# Mutating a nanobody against a bacterial peptidoglycan-binding protein

The target, a bacterial peptidoglycan-binding protein: MEPGHMPAPNPHTALGASVGNEQTNAHADILWVKQALRDLGRYNPQRETLPFIDRMLLEAVRAYQRDRGLRVDGLLRPGGPTEACLRVECARVPRRPLP

The starting nanobody, numbered sequentially rather than by an antibody scheme: QVQLQESGGGLVQPGGSLRLSCAASGFTFSKFSMYWVRQAPEKGLEWVSTIDPTGSSSYYKDSVKGRFTVSRDNAKNTLYLQMNSLKPEDAAQYYCAKNGIVDYGDDYYEPFLGYRGQGTQVTVSS

Folding the sequences together gives this model.
């Protein structure tokens, strides 16, 4: 093991709870959704990324749902169609780091 | 209706400790992640800590890691922030917050928590 090297945290592999207005909004889930939409060029905040929901994120979720023919409700349920679409698409594009 | 009320602020010397409490009502407390945020004069809101609904996972801004501990008691609908080794830069109005959008505000770029209390003042003086 290289000196000073630390293993990366396990990647986020599934939502633990629902994300959206008035939803559980677990910390790791929020950060994953923000990063996923960032990778697709749909979430482009100008400020430090924070671990809670914001209006820009919710509007990005709704726009994504509209563009993909999903129910436009601003919600991601664990294992639901919005999460599934995001995971498929994000696997095909490079990471764009959040600020 | 959602109500959050912070308490436990005060004046301490650098290196001192305070324990903040937040009494919650008007919603199913155990269903939601809860947050501590703070605001110093003439600055925006700054995220301090997050705790998941069951209290199983906690997250902290780097500058407070190792000094602050967030916890919750879901039977009492209460959120806590234990603050140790306080520094002058920790002085601020501290708010507990619930994630949600109460209405459509006009600022796309602010974290929009929607629900927070009136806050409690923490003052750190030499």
């Amino acid at each position: 093991m290289e000196p000073g090297h630390m293993p990366a945290p396990n990647p986020h592999t599934a939502l633990g709870a629902s994300v959206g207005n008035e939803q559980t909004n677990a910390h790791a889930d929020i950060l994953w959704v923000k990063q996923a939409l960032r990778d697709l060029g749909r979430y482009n905040p100008q400020r430090e990324t924070l671990p809670f929901i914001d209006r820009m994120l919710l509007e990005a979720v709704r726009a994504y749902q509209r563009d993909r023919g999903l129910r436009v409700d601003g919600l991601l349920r664990p294992g639901g169609p919005t999460e599934a679409c995001l995971r498929v698409e994000c696997a095909r594009v490079p990471r764009r780091p959040l600020p | 209706q959602v109500q959050l009320q912070e308490s436990g602020g005060g004046l301490v010397q650098p290196g001192g400790s305070l324990r903040l409490s937040c009494a919650a009502s008007g919603f199913t407390f155990s269903k939601f992640s809860m947050y501590w945020v703070r605001q110093a004069p003439e600055k925006g809101l700054e995220w301090v800590s997050t705790i998941d609904p069951t209290g199983s996972s906690s997250y902290y801004k780097d500058s407070v890691k190792g000094r602050f501990t967030v916890s919750r008691d879901n039977a009492k609908n209460t959120l806590y922030l234990q603050m140790n080794s306080l520094k002058p830069e920790d002085a601020a109005q501290y708010y507990c917050a619930k994630n949600g959008i109460v209405d459509y505000g006009d600022d796309y770029y602010e974290p929009f928590l929607g629900y927070r209390g009136q806050g409690t003042q923490v003052t750190v003086s030499s």

Every structure here was modeled, and every effect on binding is a prediction rather than a measurement.

## Asp52→Thr

For the binder carrying Asp52→Thr, predicted association was disfavored relative to the starting design, the first reference. In CDR2, Asp52 had only grazed target Ala26 and His27, yet the mutant could not be placed reliably. Such light contacts did not explain the loss.

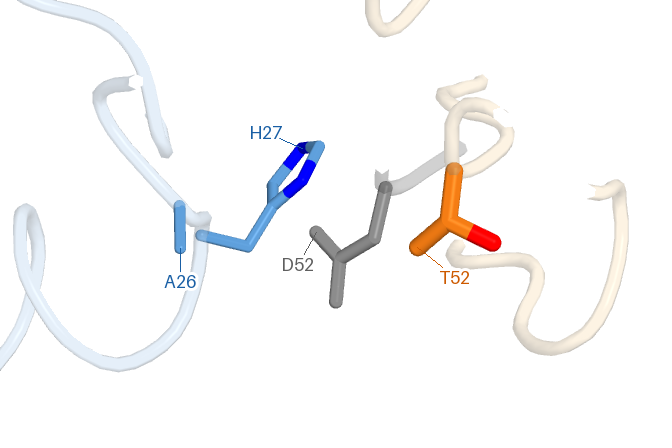
Asp52→Thr, with the old side chain gray, the new one orange, and target Ala26 and His27 blue. The close-ups each come from a single predicted structure, whose polar contacts are dashed; only those that persist from model to model count as bonds in the text.

## Ser58→Ala, Asp103→Glu, Tyr104→Glu and Tyr108→Glu

With these four mutations, the binder was predicted to bind about as before. In a shifted pose, CDR3's Glu108 formed a salt bridge with target Arg47, but Glu104 approached the like charge of target Glu59, and binder Lys98 and Tyr115 lost their bonds to target Glu22. Gains and losses may have canceled, and the reference stayed.

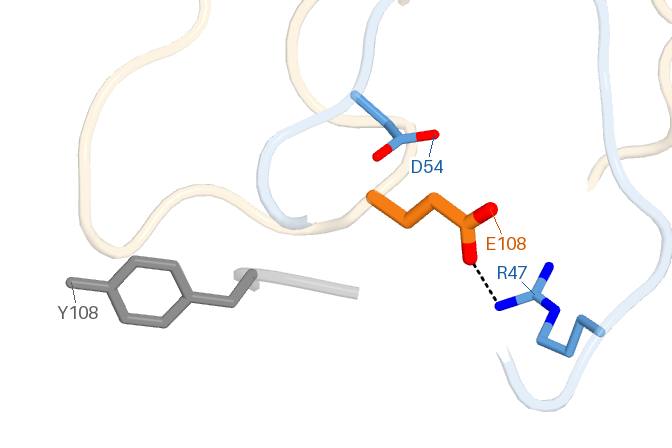
Tyr108→Glu near target Arg47 and Asp54, with the old binder laid onto the new pose.

## Thr50→Asn, Lys98→Arg, Asn99→Tyr and Asp103→Gln

The predicted effect of this set on affinity was strongly detrimental, and no dependable pose emerged. Binder Thr50 had rested against target His27, Lys98 had paired with target Glu22, and Asn99 had hydrogen-bonded to target Asn25 and the Ile53 backbone. Disturbing this polar network plausibly mattered, though no single mutation could be blamed.

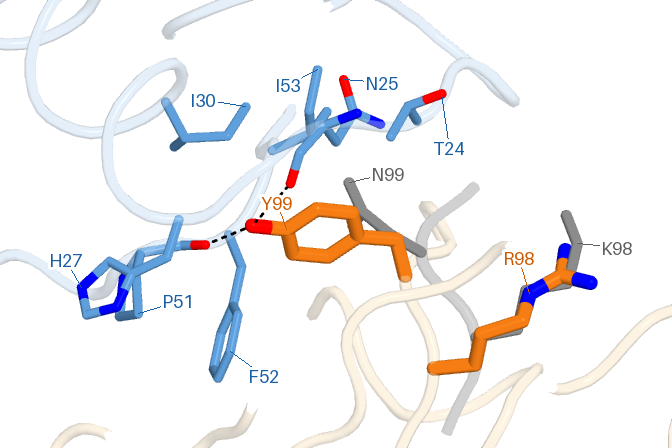
Asn99→Tyr and Lys98→Arg, with target residues including Asn25, Phe52 and Ile53.

## Ser33→Phe and Tyr104→Trp

For modeled binding, Ser33→Phe with Tyr104→Trp was very harmful, leaving the binder's placement uncertain. Ser33 in CDR1 had lightly touched target Thr24, Asn25 and Ala26, while Tyr104 had brushed target Arg55. A phenyl ring may not fit where serine sat beside that loop.

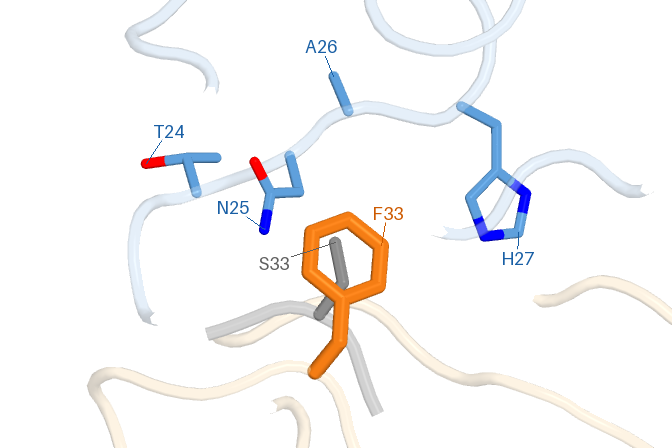
Ser33→Phe beside target Thr24, Asn25, Ala26 and His27.

## Lys31→Arg, Ser58→Ala, Gly100→Arg and Asp103→Glu

For this combination, predicted binding was higher, and the mutant became the reference. In CDR3, Gly100 had offered little contact, whereas Arg100 lay against target Glu22 and took over the salt bridge from binder Lys98. In CDR1, Arg31 and Ser33 gained backbone hydrogen bonds to target Thr24. Binder Ala58 and Glu103 added no evident contact, but all four mutations were carried forward, their contributions unseparated.

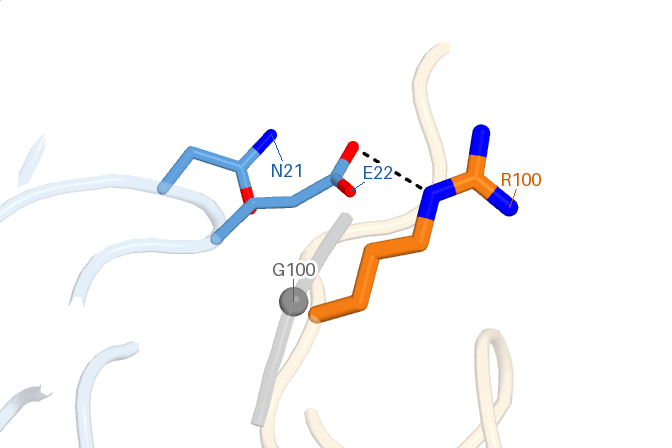
Gly100→Arg beside target Asn21 and Glu22.

## Ser33→Tyr and Asn99→Phe

For the binder carrying Ser33→Tyr and Asn99→Phe, computed association was heavily disfavored, with no trustworthy pose. Both original residues had hydrogen-bonded to the target's backbone, Ser33 at Thr24 and Asn25, and Asn99 at Ile53. Such bonds need a close approach, which aromatic rings may have obstructed.

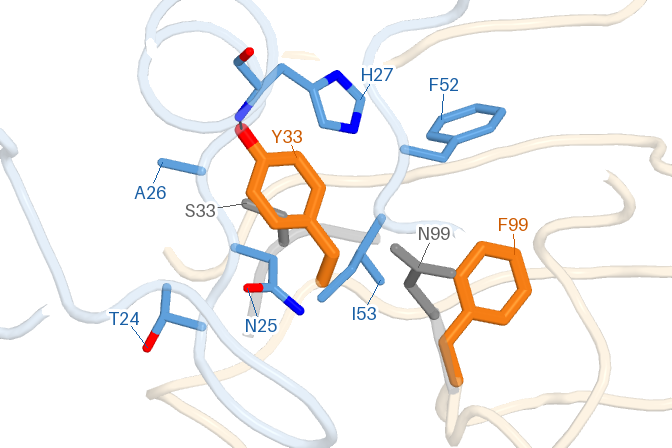
Ser33→Tyr and Asn99→Phe, with target residues including Thr24, Asn25 and Ile53.

## Ile101→Asp and Tyr104→Val

With Ile101→Asp and Tyr104→Val in place, the binder was expected to bind far more loosely, and its position was unresolved. Binder Tyr104 had made little contact, but Ile101 had nestled among target Asn21, Ile53, Asp54, Arg55 and Leu58. Burying a carboxylate in place of that hydrocarbon was the likelier problem, because stripping water from a charge is costly.

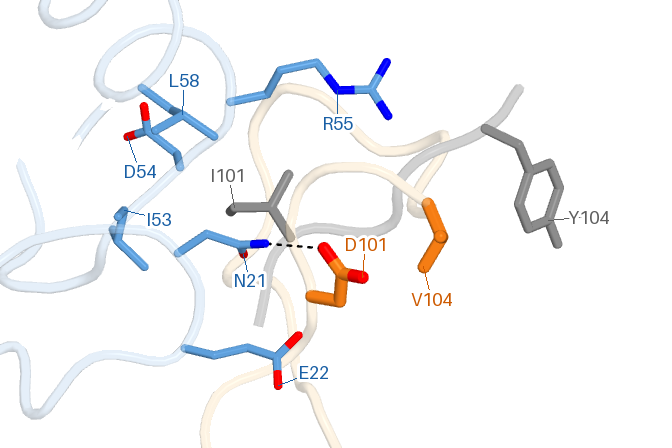
Ile101→Asp and Tyr104→Val, with target residues including Ile53, Arg55 and Leu58.

## Phe32→Ser, Val102→Asn, Tyr108→Asp and Tyr109→Ile

The modeled effect of these mutations on affinity was detrimental. Binder Ser32 lost the phenylalanine's contact with target Gln23, Asn102 lacked the valine's backbone bond to target Arg55, and Asp108 leaned on that arginine instead of target Met56. The pose shifted, and both CDR1 backbone bonds to target Thr24 disappeared, apparently outweighing a different bond gained there by Ser33.

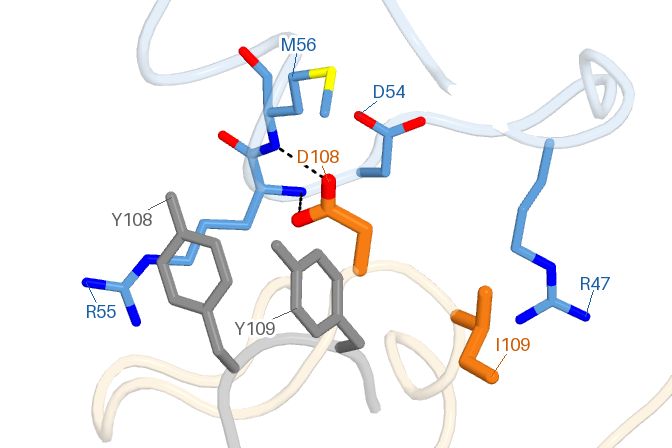
Tyr108→Asp and Tyr109→Ile near target Arg47, Arg55 and Met56, with the old binder laid onto the new pose.

## Arg100→Asn

For predicted binding, Arg100→Asn was essentially inconsequential, and the reference kept arginine. Asn100 replaced the salt bridge to target Glu22 with a hydrogen bond, while binder Lys98 resumed its own bridge. That glutamate seemed to accept either arrangement of partners.

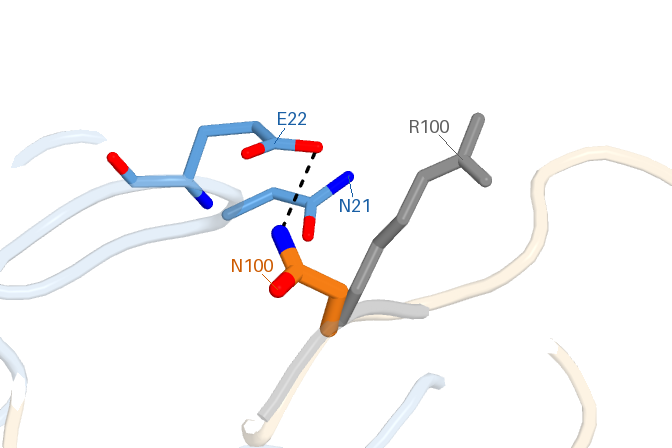
Arg100→Asn beside target Asn21 and Glu22.

## Phe112→Pro

For Phe112→Pro, computed binding was higher, giving a new reference. In CDR3, Phe112 had touched target Phe52, whereas the smaller proline reached both Phe52 and Ile53. Binder Asp52 and Pro53 gained packing against target His27 and Ala26, respectively, and framework Trp47 traded target Pro51 for Leu50. Proline's compact, rigid ring may have let the surfaces settle closer together.

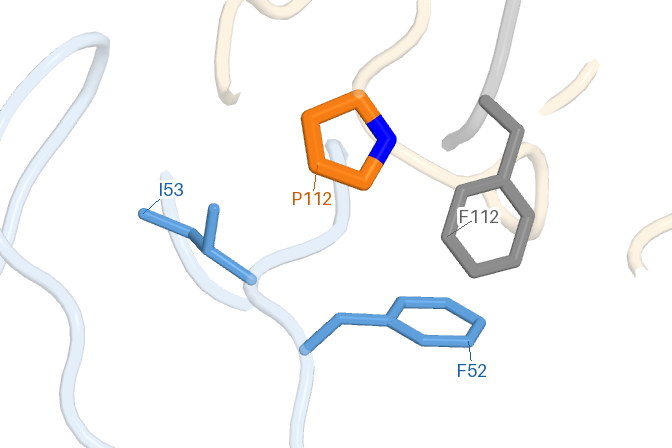
Phe112→Pro beside target Phe52 and Ile53.

## Arg31→Leu, Asp52→Asn, Tyr59→Thr and Tyr108→Trp

For the binder carrying this set, predicted association was strongly disfavored. Leu31 and Thr59 preserved their predecessors' contacts, but Asn52 lost a hydrogen bond to the backbone of target His27. In the reference, Tyr108 lay along target Arg55, Met56 and Glu59, bonding backbone to backbone with the first two; Trp108 kept only the packing against Arg55. Binder positions 52 and 108 were thus the main suspects.

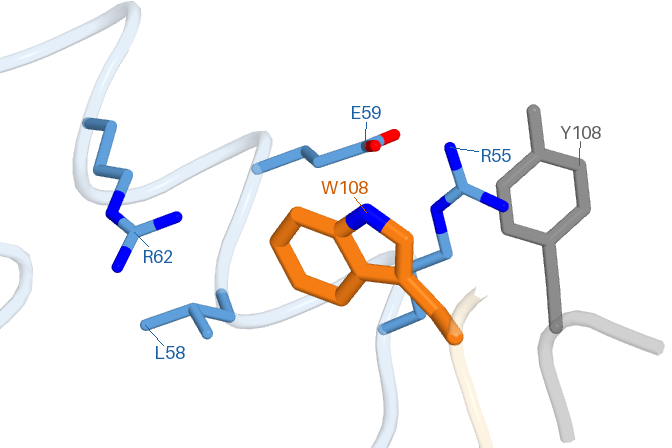
Tyr108→Trp near target Arg55, Leu58, Glu59 and Arg62, with the old binder laid onto the new pose.

## Asn99→Tyr and Tyr108→Asp

Once Asn99→Tyr and Tyr108→Asp were introduced, the binder was predicted to bind more loosely. Tyr99 bonded to the backbone of target Ile53 instead of Glu22 and Gln23, and Asp108 exchanged the tyrosine's backbone bonds and broad packing for a salt bridge with target Arg55. Binder Pro112 also came away from target Phe52 and Ile53. The new polar contacts apparently could not repay these losses.

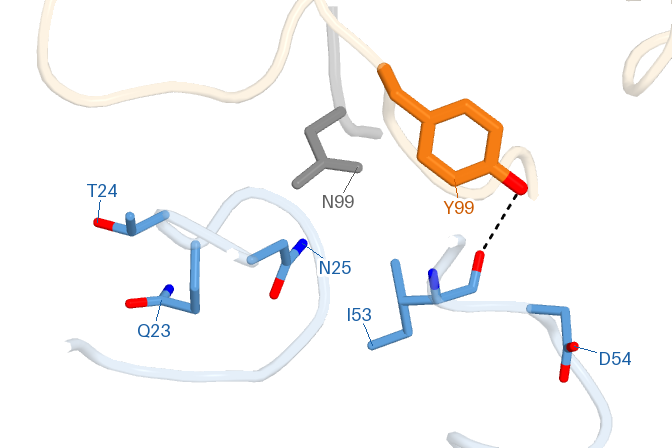
Asn99→Tyr, with target residues including Gln23, Asn25 and Ile53.

## Ser33→Asp, Asp52→Glu, Ala58→Arg and Tyr108→Trp

The expected effect of this group on affinity was severely detrimental, and no convincing pose was found. Binder Ser33, Asp52 and Tyr108 had all bonded to the target's backbone, while Ala58 had skimmed target His27. Every replacement was larger, so crowding was a possible cause.

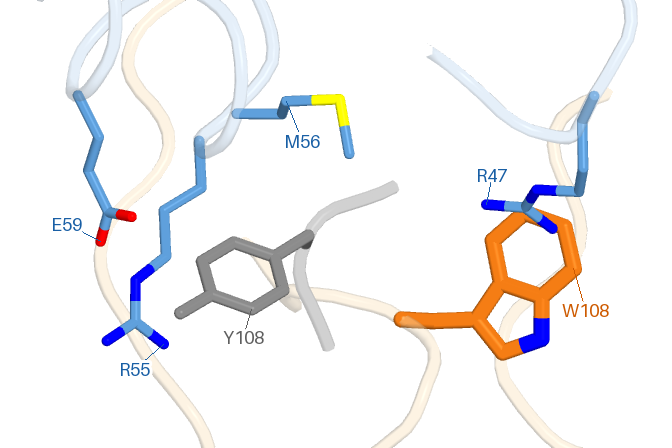
Tyr108→Trp near target Arg47, Arg55, Met56 and Glu59, with the mutant laid onto the reference pose.

## Tyr108→Pro

For modeled binding, Tyr108→Pro was very harmful. It removed the aromatic side chain from a residue that had lain along target Arg55, Met56 and Glu59. Proline also restricts the backbone and may not have suited this version of CDR3, but without a reliable pose the cause stayed uncertain.

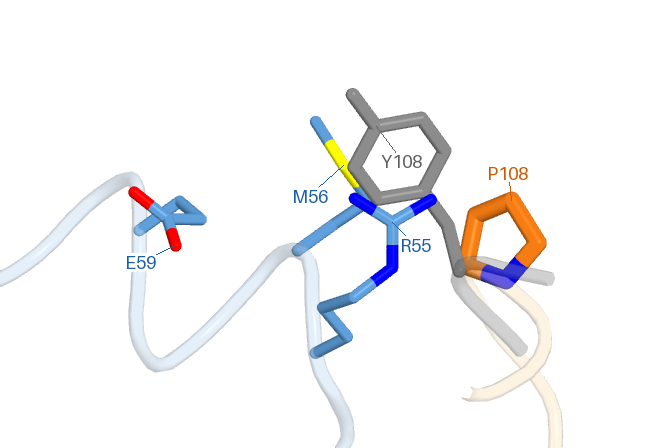
Tyr108→Pro beside target Arg55, Met56 and Glu59.

## Ser57→Asn, Tyr59→His, Ile101→Asn and Tyr109→Trp

For these four mutations, predicted binding was much lower, with no settled placement. In CDR2, Ser57 and Tyr59 had both held target His27, while CDR3's Tyr109 had covered target Pro45, Gln46, Arg47 and Met56. Ile101 again became polar, consistent with a need for hydrophobic packing there, although the other changes confounded that reading.

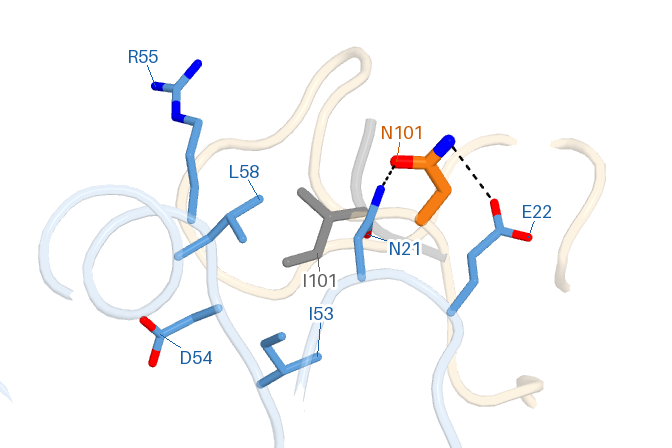
Ile101→Asn, with target residues including Asn21, Ile53 and Leu58.

## Tyr59→Lys and Asn99→Ser

For the binder carrying Tyr59→Lys and Asn99→Ser, computed association was greatly disfavored, and the pose was indeterminate. Lysine lacked the flat ring that had rested on target His27 and Pro51. Serine may have been too short to reproduce the asparagine's contacts with target Gln23 and Asn25. Either change could have been responsible.

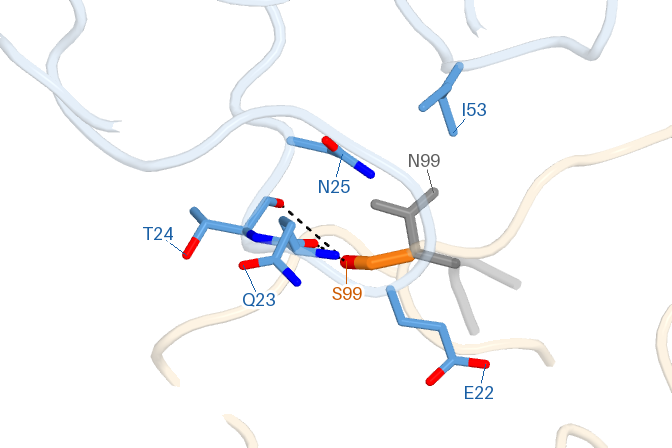
Asn99→Ser, with target residues including Glu22, Gln23 and Asn25.

## Gly105→Tyr and Tyr108→Pro

With Gly105→Tyr and Tyr108→Pro together, the binder was predicted to bind more tightly and became the reference. Tyr105 kept the glycine's backbone bond to target Arg55, and Pro108 retained backbone bonds to target Arg55 and Met56. Binder Tyr109 gained contact with target Tyr43, and Asn99 moved its packing from target Asn25 to Glu22.

Since Tyr108→Pro alone had fared very poorly, Gly105→Tyr made the difference in that background. Replacing flexible glycine perhaps favored a loop shape that accommodated proline, though Tyr105 was never tested alone.

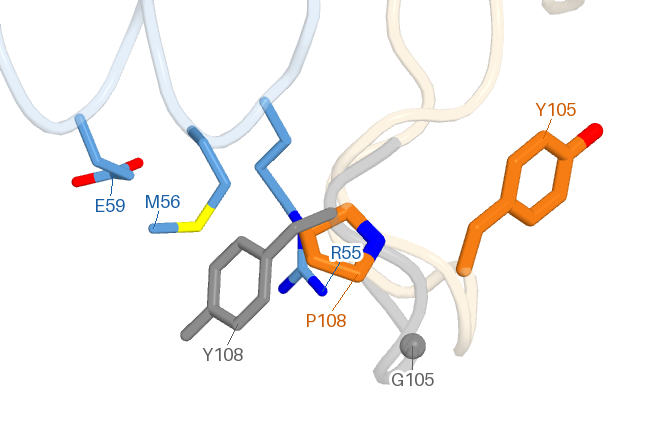
Gly105→Tyr and Tyr108→Pro beside target Arg55, Met56 and Glu59.

## Pro108→Glu

The predicted effect of Pro108→Glu on affinity was detrimental. Glu108 lost the backbone bonds to target Arg55 and Met56 and formed no salt bridge, despite two nearby target arginines. Binder Ile101, Tyr109 and Tyr115 also lost some packing, suggesting that proline had helped organize this loop.

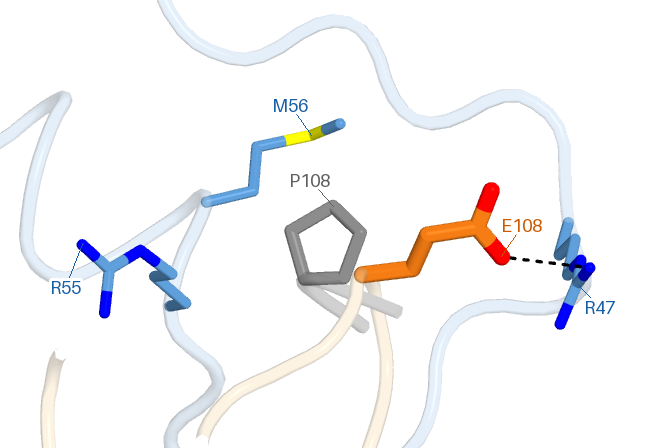
Pro108→Glu beside target Arg47, Arg55 and Met56.

## The final design and what this target favors

The best design carried Lys31→Arg, Ser58→Ala, Gly100→Arg, Asp103→Glu, Gly105→Tyr, Tyr108→Pro and Phe112→Pro. Its predicted binding was far better than that of the starting design, with moderate confidence in the modeled interface.

Final sequence: QVQLQESGGGLVQPGGSLRLSCAASGFTFSRFSMYWVRQAPEKGLEWVSTIDPTGSSAYYKDSVKGRFTVSRDNAKNTLYLQMNSLKPEDAAQYYCAKNRIVEYYDDPYEPPLGYRGQGTQVTVSS

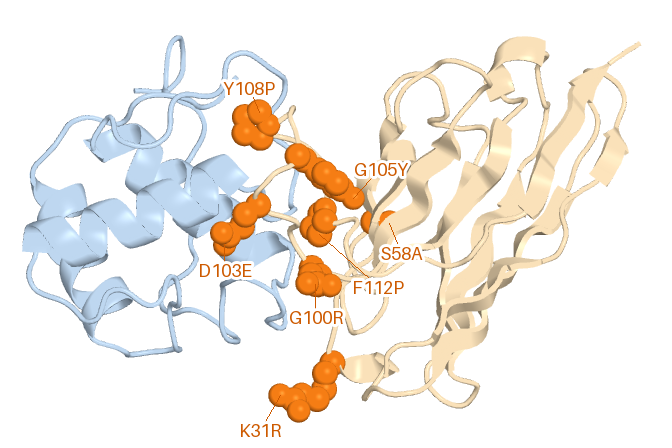
The final complex, with the target pale blue, the binder pale orange, and side chains that differ from the start as orange spheres.

The predictions favored hydrophobic packing from CDR3, with Ile101 against target Ile53 and Leu58, and compact Pro112 against target Phe52 and Ile53. Along the target loop from Glu22 to Asn25, they favored the binder's small Ser33, its Asn99 amide, and a hydrogen-bond donor at position 100, either arginine or asparagine. Around target His27, the best design retained binder Thr50, Asp52, Ser57 and Tyr59.

At target Arg55 and Met56, the predictions preferred backbone hydrogen bonds, best achieved with binder Tyr105 and Pro108 as a pair. They argued against Pro108 without that partner, and acidic residues at 108 never accompanied an improvement. Aromatic rings at binder positions 33 or 99 and polar residues at 101 also looked best avoided, although that evidence came entirely from mutants with several changes.